Side-chain edits in an antibody Fv against a DUF3775 protein

The target was a DUF3775 domain-containing protein from Chromatiaceae: MLHIRLEALCFIIAKAREFQAKEGVVIPESPENPSDDWAMQVLADHGNDYSVREIQDTLAEFNGRQRAELIALMWLGRGDYDIEEWEVAVDDALGDLSVRAAEYLLAHPMVSDYLEEGLIAHGYYCNE

The starting Fv, with VH and VL each numbered sequentially, was: VH: EVTLKESGPALVKPTQTLTLTCTFSGFSFADEGVSLGWIRQPPGKALEWLANIHHKGFTSYNPSLKNRLTISKDTSKNQVVLTMTNMDPVDTATYYCARLIGGILAVWGQGTMVTVSS VL: DIQMTQSPSSLSASVGDRVTITCLASEDIIFMLAWYQQKPGKAPKLLIYAADHLESGVPSRFSGSGSGTDYTLTISSLQPEDFATYYCQQVERRPYTFGGGTKVEIK

Predicted structure:
Amino acid sequence: MLHIRLEALCFIIAKAREFQAKEGVVIPESPENPSDDWAMQVLADHGNDYSVREIQDTLAEFNGRQRAELIALMWLGRGDYDIEEWEVAVDDALGDLSVRAAEYLLAHPMVSDYLEEGLIAHGYYCNE
Amino acid sequence: EVTLKESGPALVKPTQTLTLTCTFSGFSFADEGVSLGWIRQPPGKALEWLANIHHKGFTSYNPSLKNRLTISKDTSKNQVVLTMTNMDPVDTATYYCARLIGGILAVWGQGTMVTVSS
Amino acid sequence: DIQMTQSPSSLSASVGDRVTITCLASEDIIFMLAWYQQKPGKAPKLLIYAADHLESGVPSRFSGSGSGTDYTLTISSLQPEDFATYYCQQVERRPYTFGGGTKVEIK
Repeated sequence: MLHIRLEALCFIIAKAREFQAKEGVVIPESPENPSDDWAMQVLADHGNDYSVREIQDTLAEFNGRQRAELIALMWLGRGDYDIEEWEVAVDDALGDLSVRAAEYLLAHPMVSDYLEEGLIAHGYYCNE
Repeated sequence: EVTLKESGPALVKPTQTLTLTCTFSGFSFADEGVSLGWIRQPPGKALEWLANIHHKGFTSYNPSLKNRLTISKDTSKNQVVLTMTNMDPVDTATYYCARLIGGILAVWGQGTMVTVSS
Repeated sequence: DIQMTQSPSSLSASVGDRVTITCLASEDIIFMLAWYQQKPGKAPKLLIYAADHLESGVPSRFSGSGSGTDYTLTISSLQPEDFATYYCQQVERRPYTFGGGTKVEIK
């Protein structure tokens, strides 16, 4: 059971996808582990991006349960949890993780795909 | 005030099964967001996560020990029980019960030392 | 599994010194990291969660920082009561794993 309106979820997915498309950064130099650099590049580049700001503004309207559900949706889509474990995923995302929810979510390169897969697991689809 | 207390045998022989009980107070296990877990620490060595149980009964185990561990709860007694089979001297450690949210161990019991020797 | 490597394994410092402890993850853990303090004969105590957020009641001389795979615990001015072993723990993915610990001894 989701406590976030479908329209808000689909807005966040779309904005995350827009941000990810702008952040198609080729890793300069041959880093030994490219995934080590992704979070650093996202954090350095997210300053005044309108997509990032729109996501942050949307999340500012969410209560703690809603922010936890958003994180749990990403985890569900990432495969860390099965749909039967939904309440476990939400409980694991509750508390102090939610204080950095936008920063956490946007640091994942595949966040829009993970959120969409998590939404599909709940039986919902975004109409685009 | 949240408290956790571990109980069980101080000495176990090799091949025996260890049963540890965590008795808790200051919260209901039915409360939203509650999970309890077990962590061990061999003398002078690092901490190792063993298992946790969610208030809705879902369990999670350290994969390296999965075949030897069972975690269960008894909400009427405010207890969580860990069973570990086929004990070996390398399993000598202090065993802690802790309350978790998202893997973060905010409240710990005092621990109970378990020695495994013949 | 995500491996956590702490350094140094031990250090000696004087009261008033700045102490820095490093924790390296084998994968990006995106600030999903906690720090614990363990005094001899006692259970660990949570100091820091989400890499840089102090738990309630923890003195402000403790601070955490880092990103990606590289995280640091800093004690800005070491006090006698800070003699302890410090552990990091990643909480990004199960199984949640700990670093090997850093023992801080006061000269």

All structures were computer models, and every effect on binding was predicted from them rather than measured.

The first step was VL R94->F, in CDR-L3. The arginine hydrogen-bonded to the backbone of target D80 and rested against target Y81. The edit sharply lowered predicted affinity. Phenylalanine found no lasting partner, and a contact between VL T69 and target D36 also disappeared. A ring with neither charge nor a hydrogen-bond donor was probably a poor match for this acidic loop.

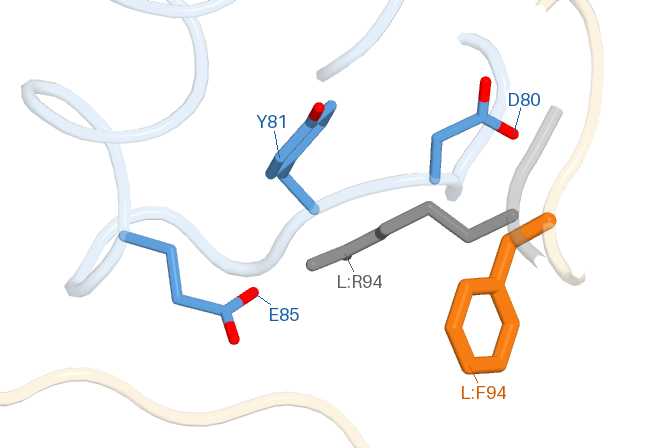
VL R94->F near target D80, Y81 and E85, with the old side chain in gray, the new one in orange and target residues in blue. Here and below, any dashes link polar atoms that lie close in one sampled model; the text goes by what most predictions agree on, which may be fewer bonds.

The second step, VL R94->K, replaced the same arginine beside target D80 and Y81. The modelled interaction was essentially unaffected. The pose shifted, lysine formed a salt bridge with target D92, and VL T69 again lost target D36. Positive charge thus seemed more important than the exact partner. The starting design remained the running best.

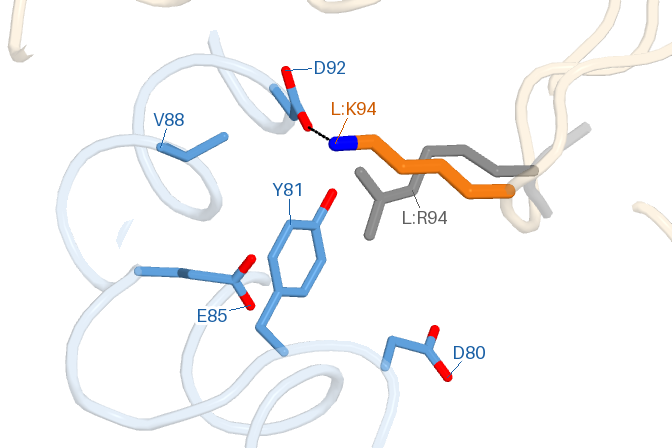
VL R94->K among target D80, Y81, E85, V88 and D92.

The third step was VL E92->Y, also in CDR-L3. The glutamate formed a salt bridge with target R78, hydrogen-bonded to target Y104 and H108, and lay against the Y104 ring. With tyrosine introduced, predicted binding was greatly weakened. The variant could not be placed reliably on the target, so its contacts were unknown, but a bulky, neutral ring probably could not sustain that polar network.

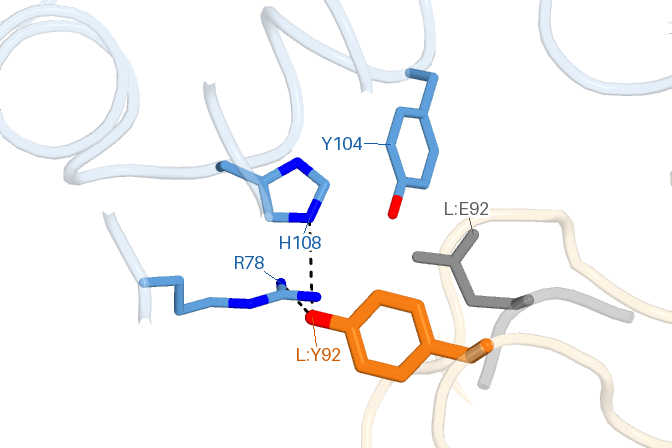
VL E92->Y with target R78, Y104 and H108.

The fourth step, VH I101->R, changed a CDR-H3 isoleucine that only grazed target D91. The predicted consequence for complex formation was a gain. Arginine made a salt bridge with target D96, suggesting that a long, positive side chain suited this acidic stretch better than a hydrophobic one. The edit was carried forward.

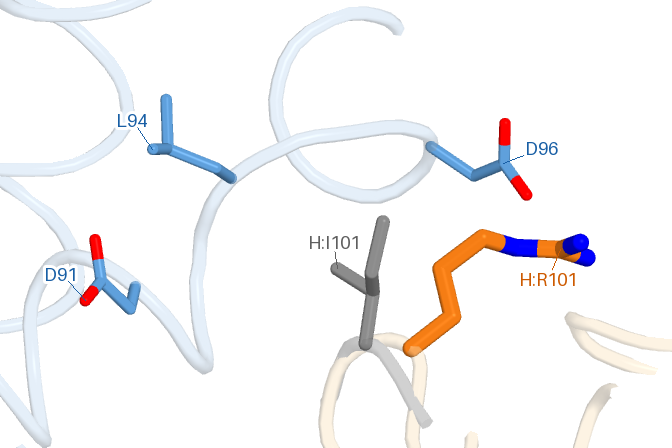
VH I101->R beside target D91, L94 and D96.

The fifth step was VL H53->S, in CDR-L2, where histidine leaned on target R100. The edit raised predicted affinity and joined the running best. Serine hardly reached R100, so no new contact explained the gain. The smaller residue may have eased crowding around this target arginine, which also engaged VL A50 and D52.

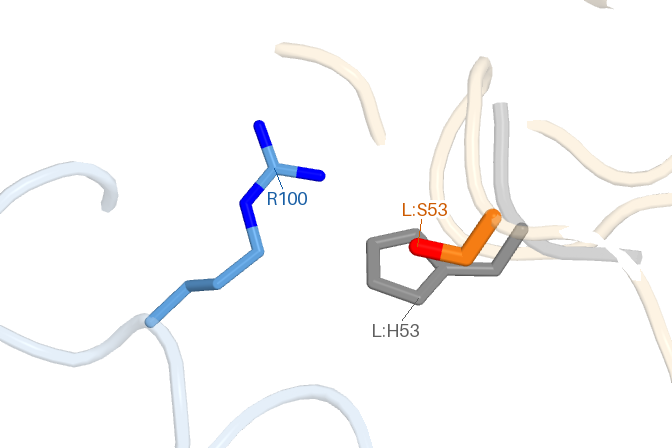
VL H53->S next to target R100.

The sixth step was VH H55->R, in CDR-H2. In the running best, this histidine made only marginal contact with target D91. The computed interaction neither benefited nor suffered appreciably, and histidine stayed. Arginine did form a salt bridge with D91, but the cost of desolvating and ordering a flexible side chain may have offset it.

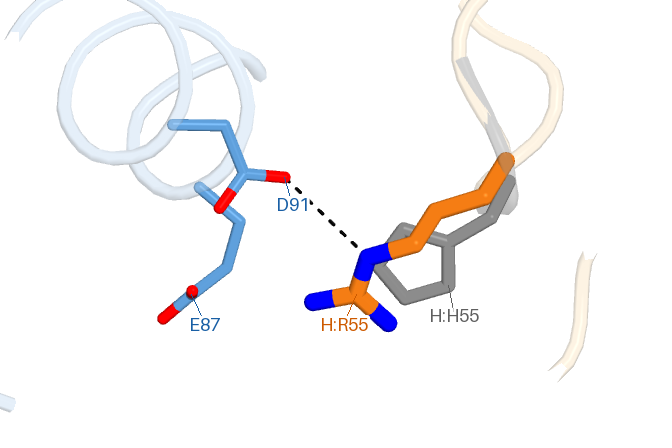
VH H55->R near target E87 and D91.

The seventh step repeated VL E92->Y on the updated running best. The glutamate still engaged target R78, Y104 and H108, now with a backbone hydrogen bond to R78 as well. When tyrosine was introduced, predicted binding was again greatly weakened. The ring lay against target R78 and Y104, with hydrogen bonds to R78 and H108, while VL R94 lost its packing with target Y81. These new contacts apparently could not replace the salt bridge and the hydrogen bond to target Y104.

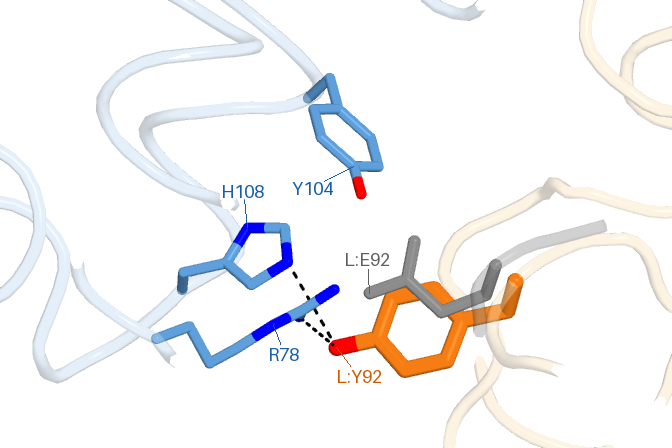
VL E92->Y amid target R78, Y104 and H108.

The eighth step was VL F31->E, in CDR-L1. The phenylalanine nestled against L97, R100, E103 and Y104 on a helical surface of the target. The expected result for complex formation was a large loss. Glutamate merely brushed target R100, and the backbone of VL A50 lost its hydrogen bond to that residue. Lost packing was the likely cause, perhaps compounded by repulsion from target E103.

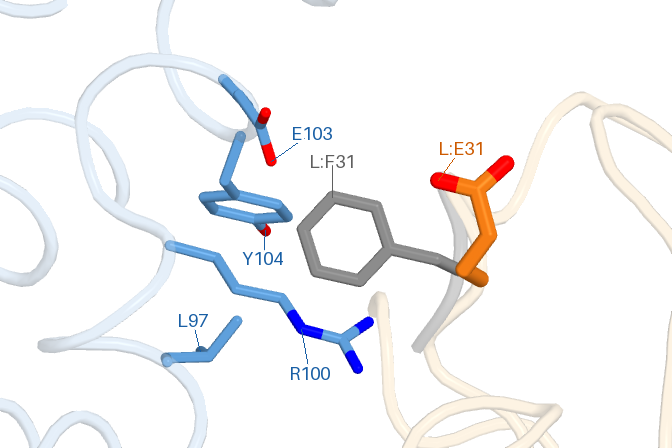
VL F31->E with target L97, R100, E103 and Y104.

The ninth step, VL F31->Q, put a neutral amide in place of the same ring on that helical surface. This edit also lowered predicted affinity steeply. Glutamine hydrogen-bonded to target R100 but did not reproduce the packing. Together, the two variants pointed to loss of the broad hydrophobic ring, more than added charge, as the problem.

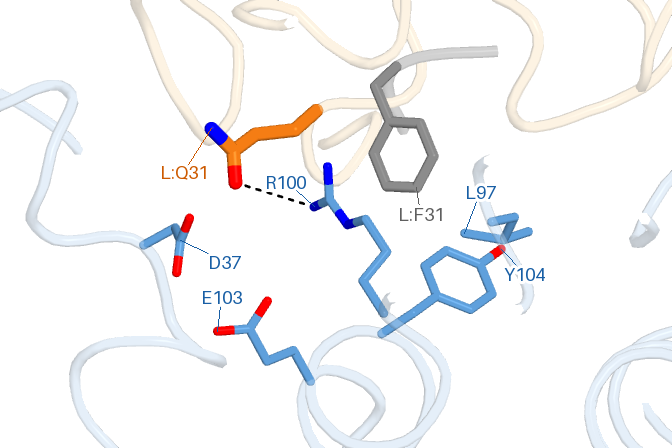
VL F31->Q with target D37, L97, R100, E103 and Y104.

The tenth step was VH G103->R, at a CDR-H3 glycine with no persistent target contact. The modelled interaction benefited, and the edit was kept. Arginine lay against target W75 and D92, formed salt bridges with target D80 and D92, and hydrogen-bonded to target Y81. Filling this acidic, aromatic site apparently outweighed both the nearby positive charge of target R78 and the loss of packing between VL R94 and target Y81.

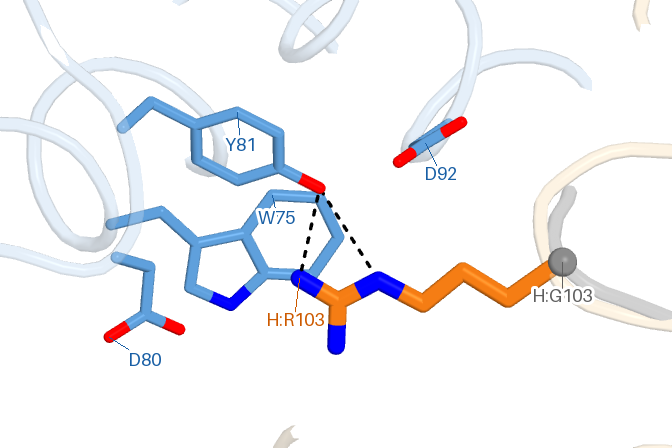
VH G103->R among target W75, D80, Y81 and D92.

The eleventh step was VL R94->E. By now, this arginine only skirted target D80, Y81 and D92. When glutamate was introduced into the running best, predicted binding was much weaker. It held no stable contact, and two others vanished: VH K56 with target E87, and the VH R101 salt bridge with target D96. Repulsion from the acidic surface probably disturbed the wider interface.

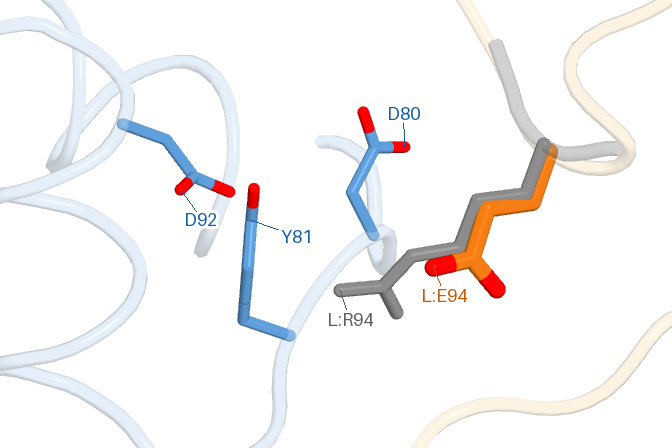
VL R94->E near target D80, Y81 and D92.

The twelfth step, VH F58->H, changed a CDR-H2 ring that rested on target E84, E85 and V88. It made little predicted difference to complex formation and was not kept. Histidine retained those contacts and hydrogen-bonded to the backbone of target E84, while VH H54 gained contact with target E87. A smaller, more polar ring seemed adequate here.

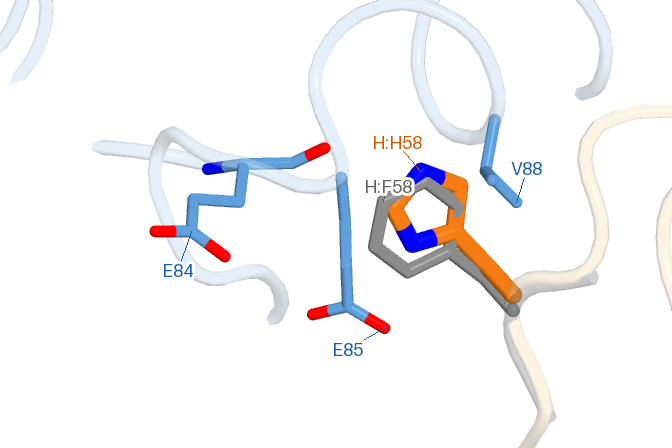
VH F58->H beside target E84, E85 and V88.

The thirteenth step was VH G33->S, in CDR-H1, where glycine lightly touched target D91. The edit left predicted affinity about the same, so glycine stayed. Serine's contact with D91 was just as faint, suggesting room for a small side chain but little for it to do.

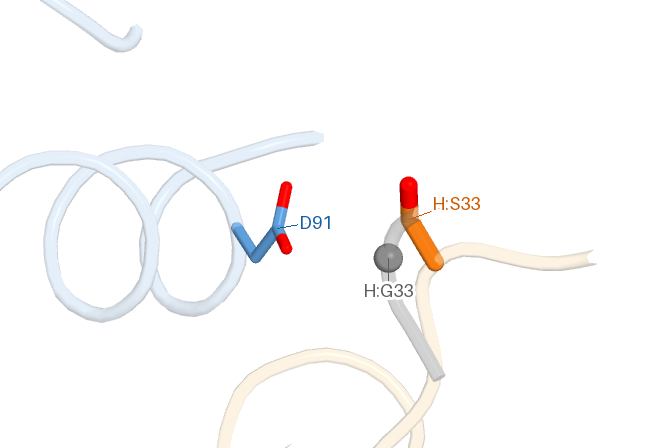
VH G33->S next to target D91.

The fourteenth step, VH F58->Y, added a hydroxyl to the ring lying on target E84, E85 and V88. The computed interaction was largely unaffected, and phenylalanine stayed. Tyrosine packed against target E84 and V88 and hydrogen-bonded to the E84 backbone, but no longer rested on E85. As with histidine, the new bond may only have replaced one to water.

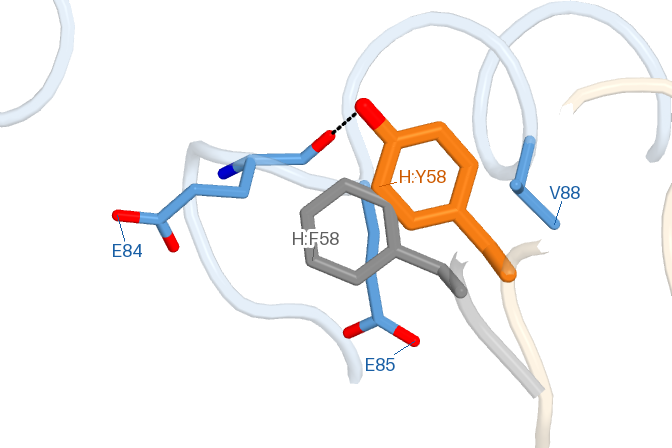
VH F58->Y with target E84, E85 and V88.

The fifteenth step was VH H55->Y, at the histidine that grazed target D91. With tyrosine in place, predicted binding was essentially unchanged, and the edit was set aside. Tyrosine scarcely reached D91 either, consistent with a peripheral position. Added packing of VH H54 with target E87 and D91, and of VL R94 with target Y81, brought no evident benefit.

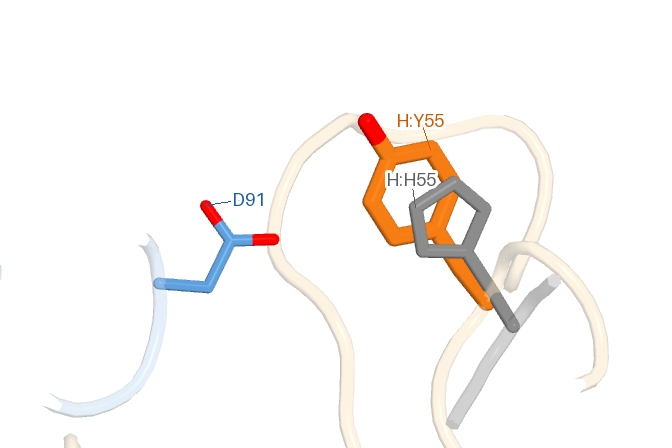
VH H55->Y beside target D91.

The sixteenth step revisited VL R94->K, with the arginine now only loosely touching target D80, Y81 and D92. No real difference in complex formation was predicted, and arginine stayed. Lysine just brushed target Y81. Its tolerance in both backgrounds, set against the losses with phenylalanine and glutamate, suggested that this position chiefly supplied positive charge.

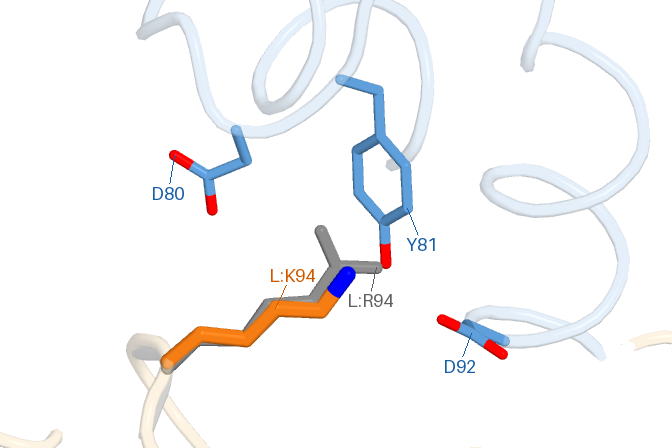
VL R94->K near target D80, Y81 and D92.

The best design overall combined VH I101->R, VL H53->S and VH G103->R. It had a confidently modelled interface and was predicted to bind far better than the starting Fv.

Its sequence was: VH: EVTLKESGPALVKPTQTLTLTCTFSGFSFADEGVSLGWIRQPPGKALEWLANIHHKGFTSYNPSLKNRLTISKDTSKNQVVLTMTNMDPVDTATYYCARLRGRILAVWGQGTMVTVSS VL: DIQMTQSPSSLSASVGDRVTITCLASEDIIFMLAWYQQKPGKAPKLLIYAADSLESGVPSRFSGSGSGTDYTLTISSLQPEDFATYYCQQVERRPYTFGGGTKVEIK

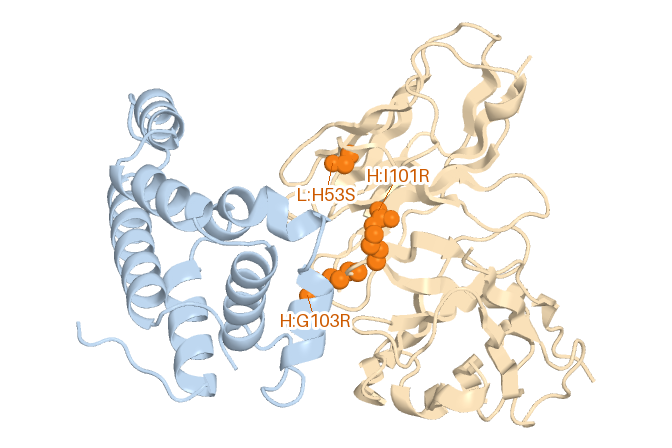
The whole final complex, with the target in pale blue, the binder in pale orange and side chains that differ from the start as orange spheres.

Taken together, the predictions favored positive charge facing the target's acidic residues: arginine at VH 101 for target D96, arginine at VH 103 for the site formed by target W75, D80, Y81 and D92, and arginine or lysine at VL 94. They also favored glutamate at VL 92 for target R78, Y104 and H108, phenylalanine at VL 31 against target L97, R100, E103 and Y104, and serine over histidine at VL 53. VL I30 and M32 added packing around target Y104, and VL D52 and R93 formed salt bridges with target R100 and D80, respectively, although these positions were never varied.

VH 58 accepted each ring tried, and the edits at VH 33 and 55 made little difference, even when one added a salt bridge. The changes to avoid, by these predictions, were replacing the VL 31 ring with a flexible polar side chain, trading the VL 92 carboxylate for a bulky ring, and removing or reversing the positive charge at VL 94.